# Side chains at the interface of a minibinder and a cyanobacterial protein

The target is a putative restriction endonuclease domain-containing protein from Cyanobacteriota.

Target sequence: MTQAKQQFSTFEAYFEWSSDCSDTVRYELVDGELIELPPESEPNTAIATFLLVQFMNAGIPLRLLKPYQCEVQVRVLQFGDAQNRYPDLTVLREEHLPLTRKRLTIKLDMPPPQLAVEIVSPSSEERDYERKRDQYADIGISEYWIVDPIAQAVTVLEWVNGTYQIVGRFNGSERIVSPTVSNLQLTPEQIFQAAV

Starting minibinder sequence: VIIEWRDNRGRAYRLDLTEEEAELFERALEIGEREGYEVTPSEAAYVLRMYLKRGSGETFEEFLQRLMRSGQFRRRR

Predicted complex (target, then binder):
């Protein structure tokens, strides 16, 4: 039971501390303080699970598909940035598997994930997604999806020379184009129907 | 001492620092330039805040250099 606010001046100190924790709570480290993440909503978990299946069916090995539980270390770029994130779905690289055998954390000295998915929730602020976009670009995640059930749209971004370029903003029955998952046969309306 | 800046999206930030803290903030920028790292005002503010919370006897420069070696800052091109 935590009695006092834990403070960590570095990610490494947090990482060592959290490796000894027995609970299953996910934490973000913000300004040296632990912020407990709430459980994910059922509709967003349904979307993430659906995407996992679609990526697998399109040929991504299942062992590379990590919903919610992949911790990704990021750099603090702006005031208030978290030092770690948990994308709603992360597509790993094969070389990550031996590096994360004991703990599913992608550190700054490892290659970045191939693809990260963030699913917009009603309680999220626009600034939160701007911060994640900048931080994922900073570490070089090759492809980034913003799945927005409110706008009923999926935005796919590709990392090019340090920044994200929009591959497309898809809605309705438009087929989503993914550079990483090139044979994907998926539309936004199929994704959002999975949450109903 | 008031230090203000804008990020790459135009959002404004402001810190009211003591004179000692402001000196460390500026030193983070100078050391970054000297050592070949990109250290923005936002990152200097972060380093200062973490330094003030540290549980070690490191000097500011030692703490900053440890963060540089841990990968927190990008190298200049």
């Amino acid at each position: 039971m935590t009695q006092a606010k834990q403070q960590f001046s570095t990610f490494e100190a947090y990482f060592e501390w959290s490796s000894d924790c027995s609970d299953t709570v996910r934490y973000e480290l913000v300004d040296g303080e632990l912020i407990e993440l709430p459980p994910e909503s059922e509709p967003n978990t349904a979307i993430a699970t659906f995407l996992l299946v679609q990526f697998m069916n399109a040929g991504i090995p299942l062992r590379l598909l990590k919903p919610y539980q992949c911790e990704v270390q990021v750099r603090v770029l702006q005031f208030g940035d978290a030092q770690n994130r948990y994308p709603d779905l992360t597509v790993l690289r094969e070389e990550h598997l031996p590096l994360t055998r004991k703990r599913l954390t992608i550190k700054l000295d490892m290659p970045p994930p191939q693809l990260a998915v963030e699913i917009v929730s009603p309680s999220s602020e626009e600034r939160d997604y701007e911060r994640k976009r900048d931080q994922y670009a900073d570490i070089g995640i090759s492809e980034y999806w913003i799945v927005d059930p409110i706008a009923q749209a999926v935005t796919v971004l590709e990392w090019v020379n340090g920044t994200y370029q929009i591959v497309g903003r898809f809605n309705g029955s438009e087929r989503i184009v993914s550079p990483t998952v090139s044979n994907l046969q998926l539309t936004p309306e199929q994704i959002f129907q999975a949450a109903v | 001492v008031i230090i203000e800046w804008r990020d790459n999206r135009g959002r404004a930030y402001r810190l009211d620092l003591t004179e000692e803290e402001a000196e460390l903030f500026e030193r983070a920028l100078e050391i970054g330039e000297r050592e070949g790292y990109e250290v923005t005002p936002s990152e200097a503010a972060y380093v200062l805040r973490m330094y003030l919370k540290r549980g070690s006897g490191e000097t500011f420069e030692e703490f900053l250099q440890r963060l540089m070696r841990s990968g927190q800052f990008r190298r200049r091109r």

Every structure here is a prediction, and every statement about binding is inferred from those structures rather than measured.

## The second helix and the first strand

The first step puts leucine in place of the binder's Tyr46, a second-helix residue that rests against target Val76 and Gln83 and hydrogen-bonds to the latter. Predicted binding is weaker, and the starting design remains the current lead. The variant has no reliably modelled position on the target, but leucine plausibly lacks both the ring's broad surface and the hydroxyl's hydrogen bond.

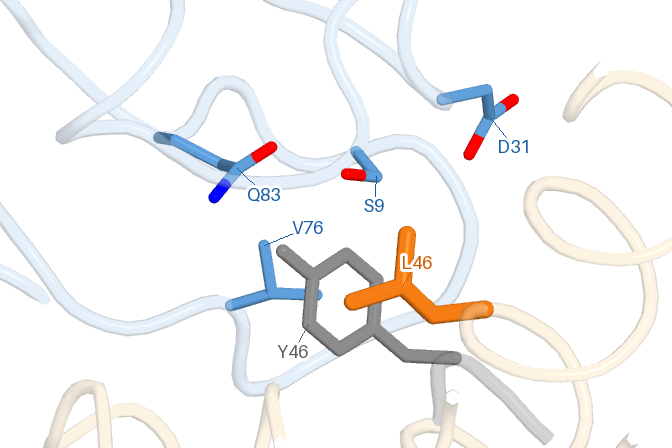
Leucine (orange) in place of Tyr46 (gray), with target residues including Val76 and Gln83 in blue. In every panel, a dashed line is a polar contact in that particular model; the text goes by what most predictions agree on, which may be fewer bonds.

On the binder's first strand, alanine goes in place of Asp7, which lies against target Gln78. Computed binding goes down. The complex is too uncertain to show new contacts, though a methyl group may be too small, or too nonpolar, to stand in for the carboxylate.

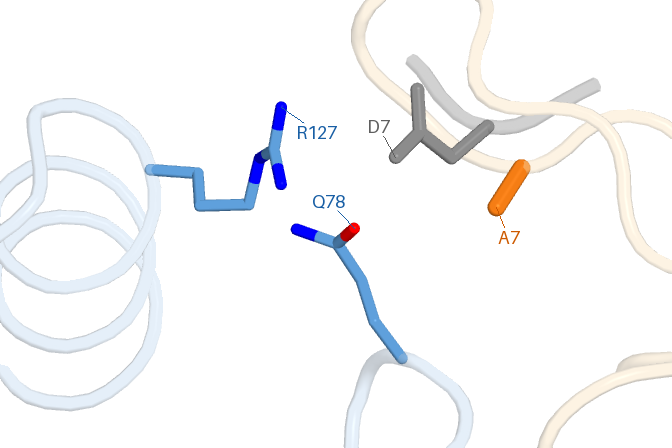
Alanine in place of Asp7, with target Gln78 and Arg127.

Next comes glutamine in place of the binder's Tyr46, the partner of target Val76 and Gln83. This substitution is predicted to weaken binding greatly, and no dependable bound arrangement emerges. Glutamine can form hydrogen bonds, so polarity alone appears insufficient without the reach and flat face of tyrosine.

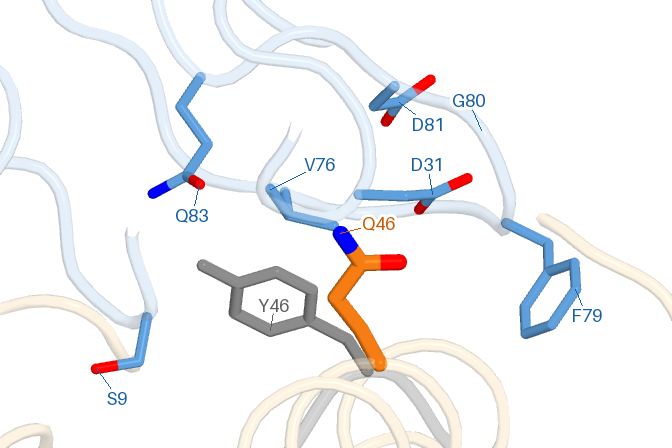
Glutamine in place of Tyr46, overlaid on the current lead's pose near target Val76, Phe79 and Gln83.

## The third helix and the tail

Asparagine is tried in place of Phe63, which sits on the binder's third helix and touches target Ser9. Predicted binding is essentially unchanged, and the current lead stays. Asn63 makes no lasting contact, and binder Gln72 loses its backbone hydrogen bond to target Arg75. Meanwhile binder Arg11 and Lys53 gain salt bridges to target Glu130 and Glu33, respectively, and binder Arg66 meets target Thr10. Either the ring contributes little or these gains offset its loss.

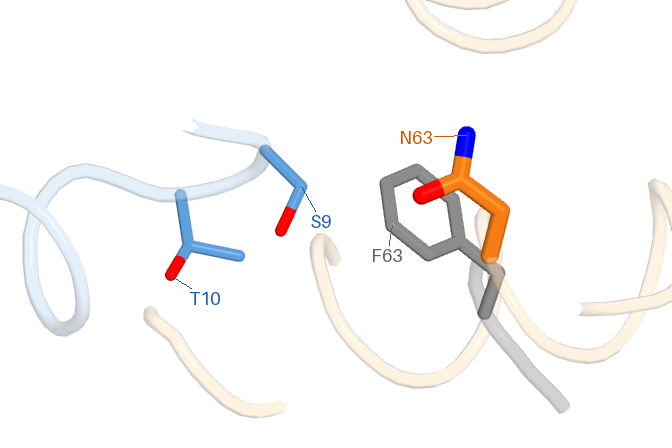
Asparagine in place of Phe63, with target Ser9 and Thr10.

In the loop that forms the binder's tail, Arg74 lies along target Arg75 and makes a salt bridge with target Asp138. With asparagine in place of Arg74, computed binding goes down sharply. The binder's placement becomes uncertain, probably because a short, neutral amide cannot replace the charge pairing.

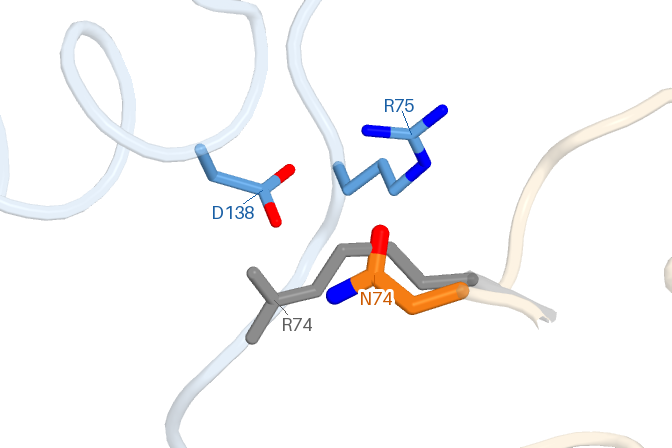
Asparagine in place of Arg74, superposed on the current lead's pose beside target Arg75 and Asp138.

The following step places arginine where the tail has Gln72, a residue that contacts target Arg75, hydrogen-bonds to it through its own backbone, and also bonds to the backbone of target Val76. The change is expected to reduce affinity substantially. No trustworthy geometry results, but a longer, positive side chain may be crowded here or repelled by target Arg75.

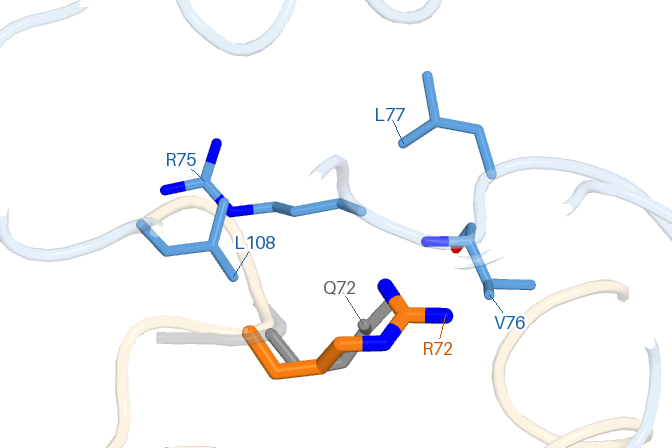
Arginine in place of Gln72, overlaid on the current lead's pose near target Arg75, Val76 and Leu108.

## Facing the target's loops

Tyrosine goes in place of Met50, on the binder's second helix, where the methionine nestles against target Ser9, Asp31 and Gly32. Predicted binding is much weaker, and the modelled complex is unreliable. A rigid ring may be unable to follow a surface that flexible methionine fits.

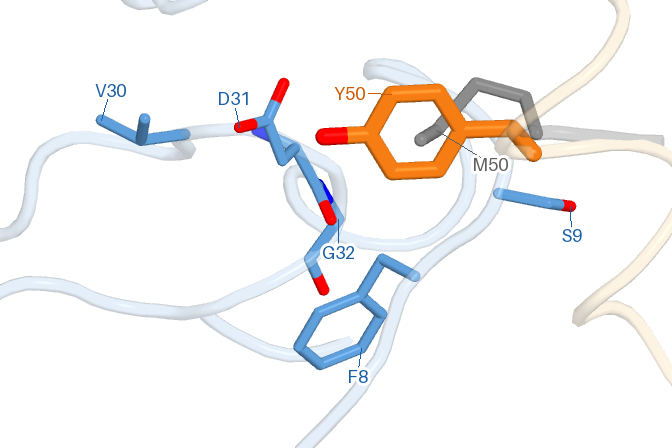
Tyrosine in place of Met50, superposed on the current lead's pose by target Ser9, Asp31 and Gly32.

The binder's Gly71, in the loop just beyond the third helix, offers a backbone hydrogen bond to target Arg75. Arginine in place of Gly71 is predicted to weaken binding severely. New contacts cannot be assigned with confidence. The turn may need glycine's backbone freedom, or it may have no room for a large, charged group.

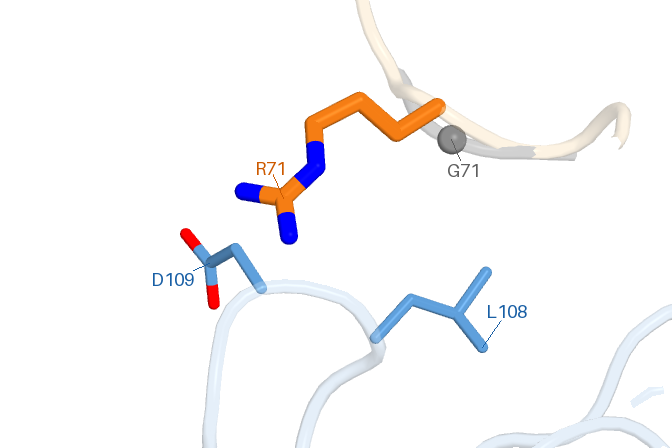
Arginine in place of Gly71, overlaid on the current lead's pose with target Leu108 and Asp109.

Another step tests glutamine in place of the binder's Met50, again at the contact with target Ser9, Asp31 and Gly32. Computed binding goes down steeply, leaving no well-defined complex. Since glutamine is flexible and close to methionine in size, the likely cost is the loss of nonpolar character.

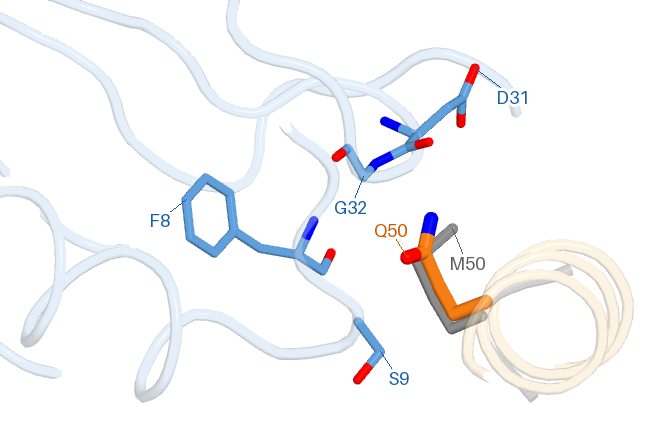
Glutamine in place of Met50, laid onto the current lead's pose near target Phe8, Ser9, Asp31 and Gly32.

On the binder's third helix, glutamate goes in place of Ser70, which only grazes target Glu12 and Leu108. Predicted binding is stronger, and this variant becomes the current lead. Glu70 settles against target Thr10 and Glu12, and binder Arg66 gains a hydrogen bond to that threonine. Binder Gln72 now leans on target Val76 but gives up its backbone bond to target Arg75. Added reach seems the likeliest benefit, since charge would not favor bringing glutamates together.

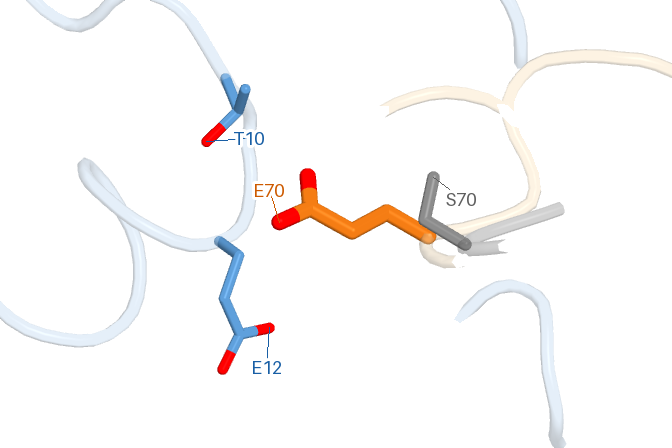
Glutamate in place of Ser70, with target Thr10 and Glu12.

With Glu70 carried forward, tyrosine is tried in place of the binder's Ser42, a second-helix residue hydrogen-bonded to target Gln78. The substitution is expected to reduce affinity greatly. The binder no longer docks in a convincing way, which suggests that there is little space for a ring so close to this target loop.

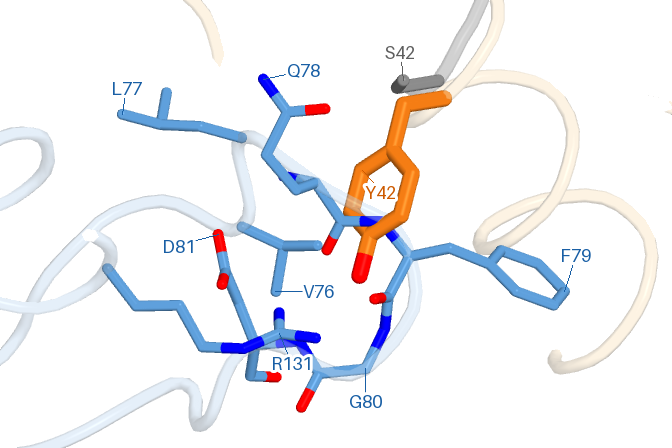
Tyrosine in place of Ser42, superposed on the current lead's pose among target Leu77, Gln78 and Phe79.

In the current lead, binder Met50 rests on target Asp31 and Gly32. With arginine in place of Met50, computed binding goes down. Arg50 nevertheless keeps those contacts, forms a salt bridge with target Asp31, and hydrogen-bonds to target Gln7 and the backbones of Phe8 and Asp31. Binder Lys53, however, loses its own bond to the Asp31 backbone. The new polar links may not repay that loss and the cost of stripping water from a charged group.

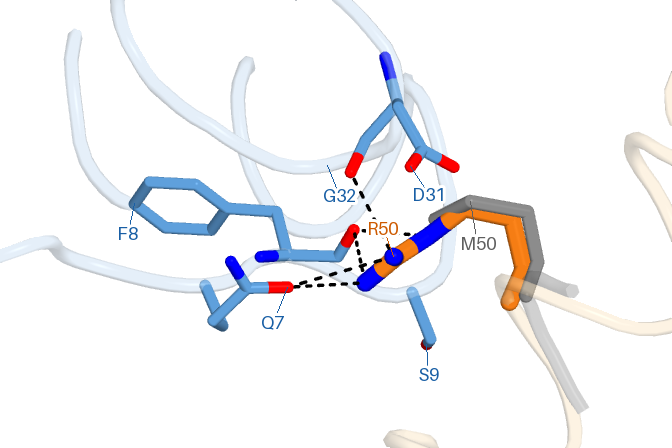
Arginine in place of Met50, with target Gln7, Phe8, Asp31 and Gly32.

Threonine then goes in place of the binder's Glu70, the third-helix residue lying against target Thr10 and Glu12. Predicted binding is weaker, so glutamate is retained. Thr70 touches only Glu12, consistent with the idea that threonine, like serine, is too short to cover this patch.

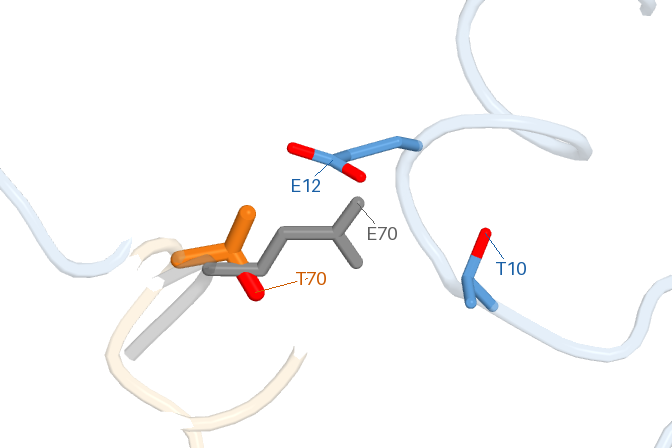
Threonine in place of Glu70, with target Thr10 and Glu12.

## The second strand and the loop between helices

Tyr13, on the binder's second strand, presses against target Phe79 and hydrogen-bonds to target Arg127. Leucine in place of Tyr13 is predicted to weaken binding. Leu13 finds no consistent partner, and the packing of binder Arg11 against target Arg127 and of binder Arg49 against target Asp31 disappears, although binder Arg66 gains a hydrogen bond to target Ser9. Tyrosine probably suits this site by serving an aromatic and a polar neighbor at once.

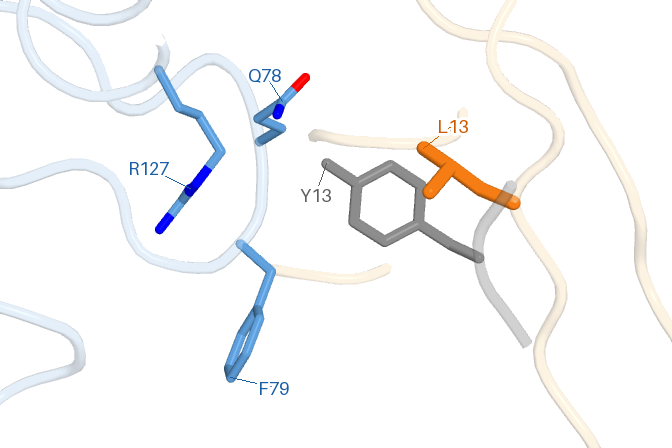
Leucine in place of Tyr13, with target Gln78, Phe79 and Arg127.

In the loop after the binder's second helix, aspartate goes in place of Arg54, which makes only glancing contact with target Ser9. Computed binding goes up, and Asp54 joins Glu70 in the current lead. The aspartate sits against Ser9 and hydrogen-bonds to it. A short hydrogen-bond acceptor plausibly meets this serine more easily than a long, mobile arginine does.

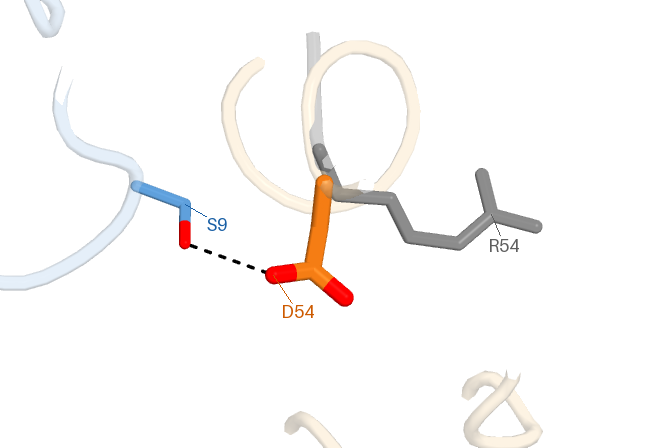
Aspartate in place of Arg54, with target Ser9.

## Around target Val76

The next substitution is tryptophan in place of Gln72, the binder tail residue that lies against target Arg75 and hydrogen-bonds to the backbone of target Val76. Predicted binding is far weaker, with no reliable structure to inspect. Taken with the arginine variant, this suggests a site that fits glutamine's amide and tolerates larger groups poorly.

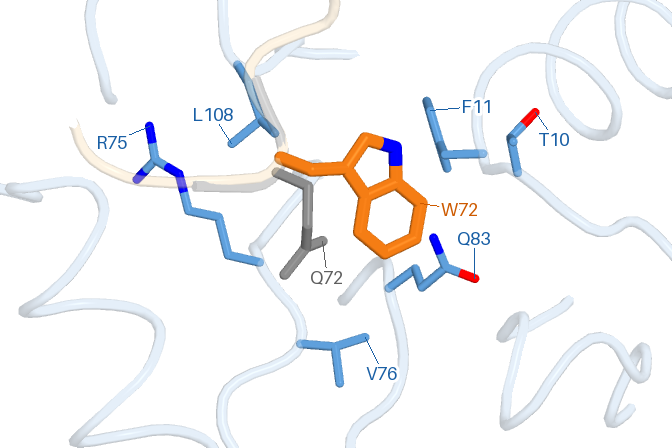
Tryptophan in place of Gln72, overlaid on the current lead's pose near target Arg75, Val76 and Gln83.

Methionine is tried in place of the binder's Tyr46, which still touches target Val76 and hydrogen-bonds to target Gln83. Computed binding goes down by a wide margin. Met46 keeps the Val76 contact but not the hydrogen bond. Binder Ser42 also loses its bond to target Gln78, and binder Phe63 parts from target Thr10, while binder Arg66 and Glu70 gain hydrogen bonds to target Ser9 and Thr10, respectively. Together with leucine and glutamine, methionine points to a need for tyrosine's combination of ring and hydroxyl.

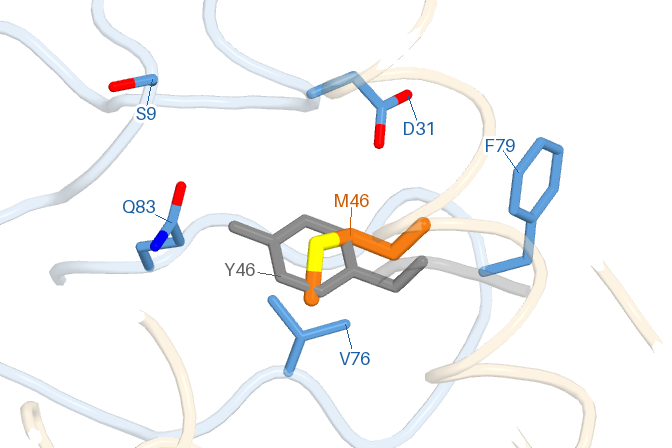
Methionine in place of Tyr46, with target Val76, Phe79 and Gln83.

Also on the binder's second helix, glutamine goes in place of Glu43, which scarcely reaches target Val76 and Leu77. This step is expected to enhance affinity greatly, and the variant becomes the current lead. Gln43 hydrogen-bonds to the backbone of target Val76. The likely reason is that an amide can donate a hydrogen bond to a backbone carbonyl, as a carboxylate cannot, and is less costly to bury.

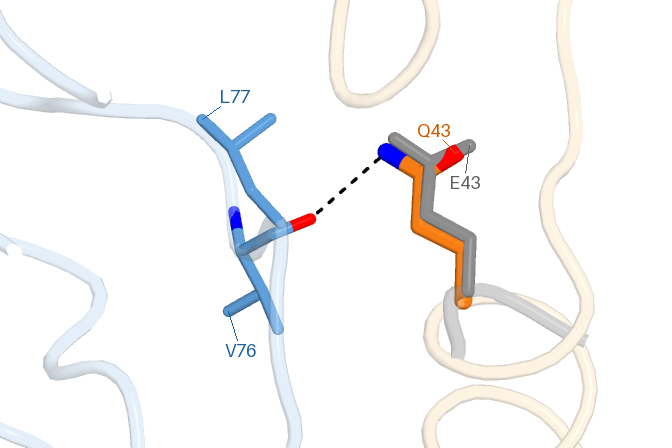
Glutamine in place of Glu43, with target Val76 and Leu77.

## The interface as a whole

The best design overall has glutamine in place of Glu43, aspartate in place of Arg54 and glutamate in place of Ser70. Its predicted binding is far stronger than that of the starting design, and its interface is modelled with confidence.

Final sequence: VIIEWRDNRGRAYRLDLTEEEAELFERALEIGEREGYEVTPSQAAYVLRMYLKDGSGETFEEFLQRLMREGQFRRRR

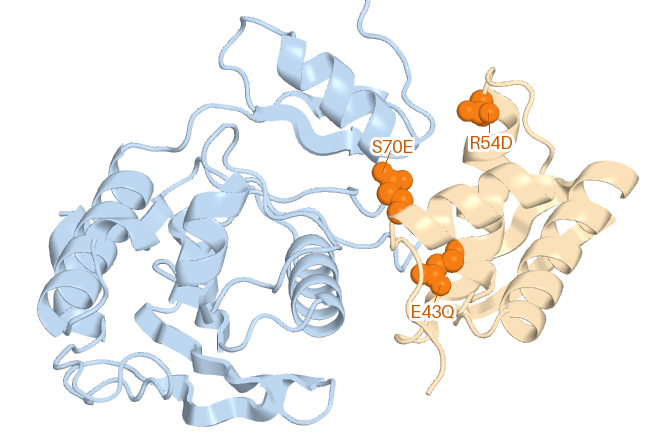
The whole final complex, with the target pale blue, the binder pale orange, and the side chains of binder Gln43, Asp54 and Glu70 as orange spheres.

The predictions favor a binder that closely complements the target loop from Arg75 to Gln83. On the binder, this means tyrosines at 13 and 46, each combining ring contact with a hydrogen bond, and glutamines at 43 and 72 to engage the backbone of target Val76. It also means small residues, serine at 42 and glycine at 71, along with aspartate at 7 beside target Gln78 and a long, positive side chain at 74 for target Asp138.

Toward target Ser9, Glu12 and Asp31, the predictions favor flexible, nonpolar methionine at binder position 50, a short acceptor at 54 and the reach of glutamate at 70. Position 63 appears more tolerant, on the evidence of a single substitution.

The changes to avoid, by the same predictions, are added bulk at binder positions 42, 71 and 72, loss of the tyrosine at 13 or 46, a negative charge at 43, and aromatic or polar replacements at 50, even when they bring extra hydrogen bonds.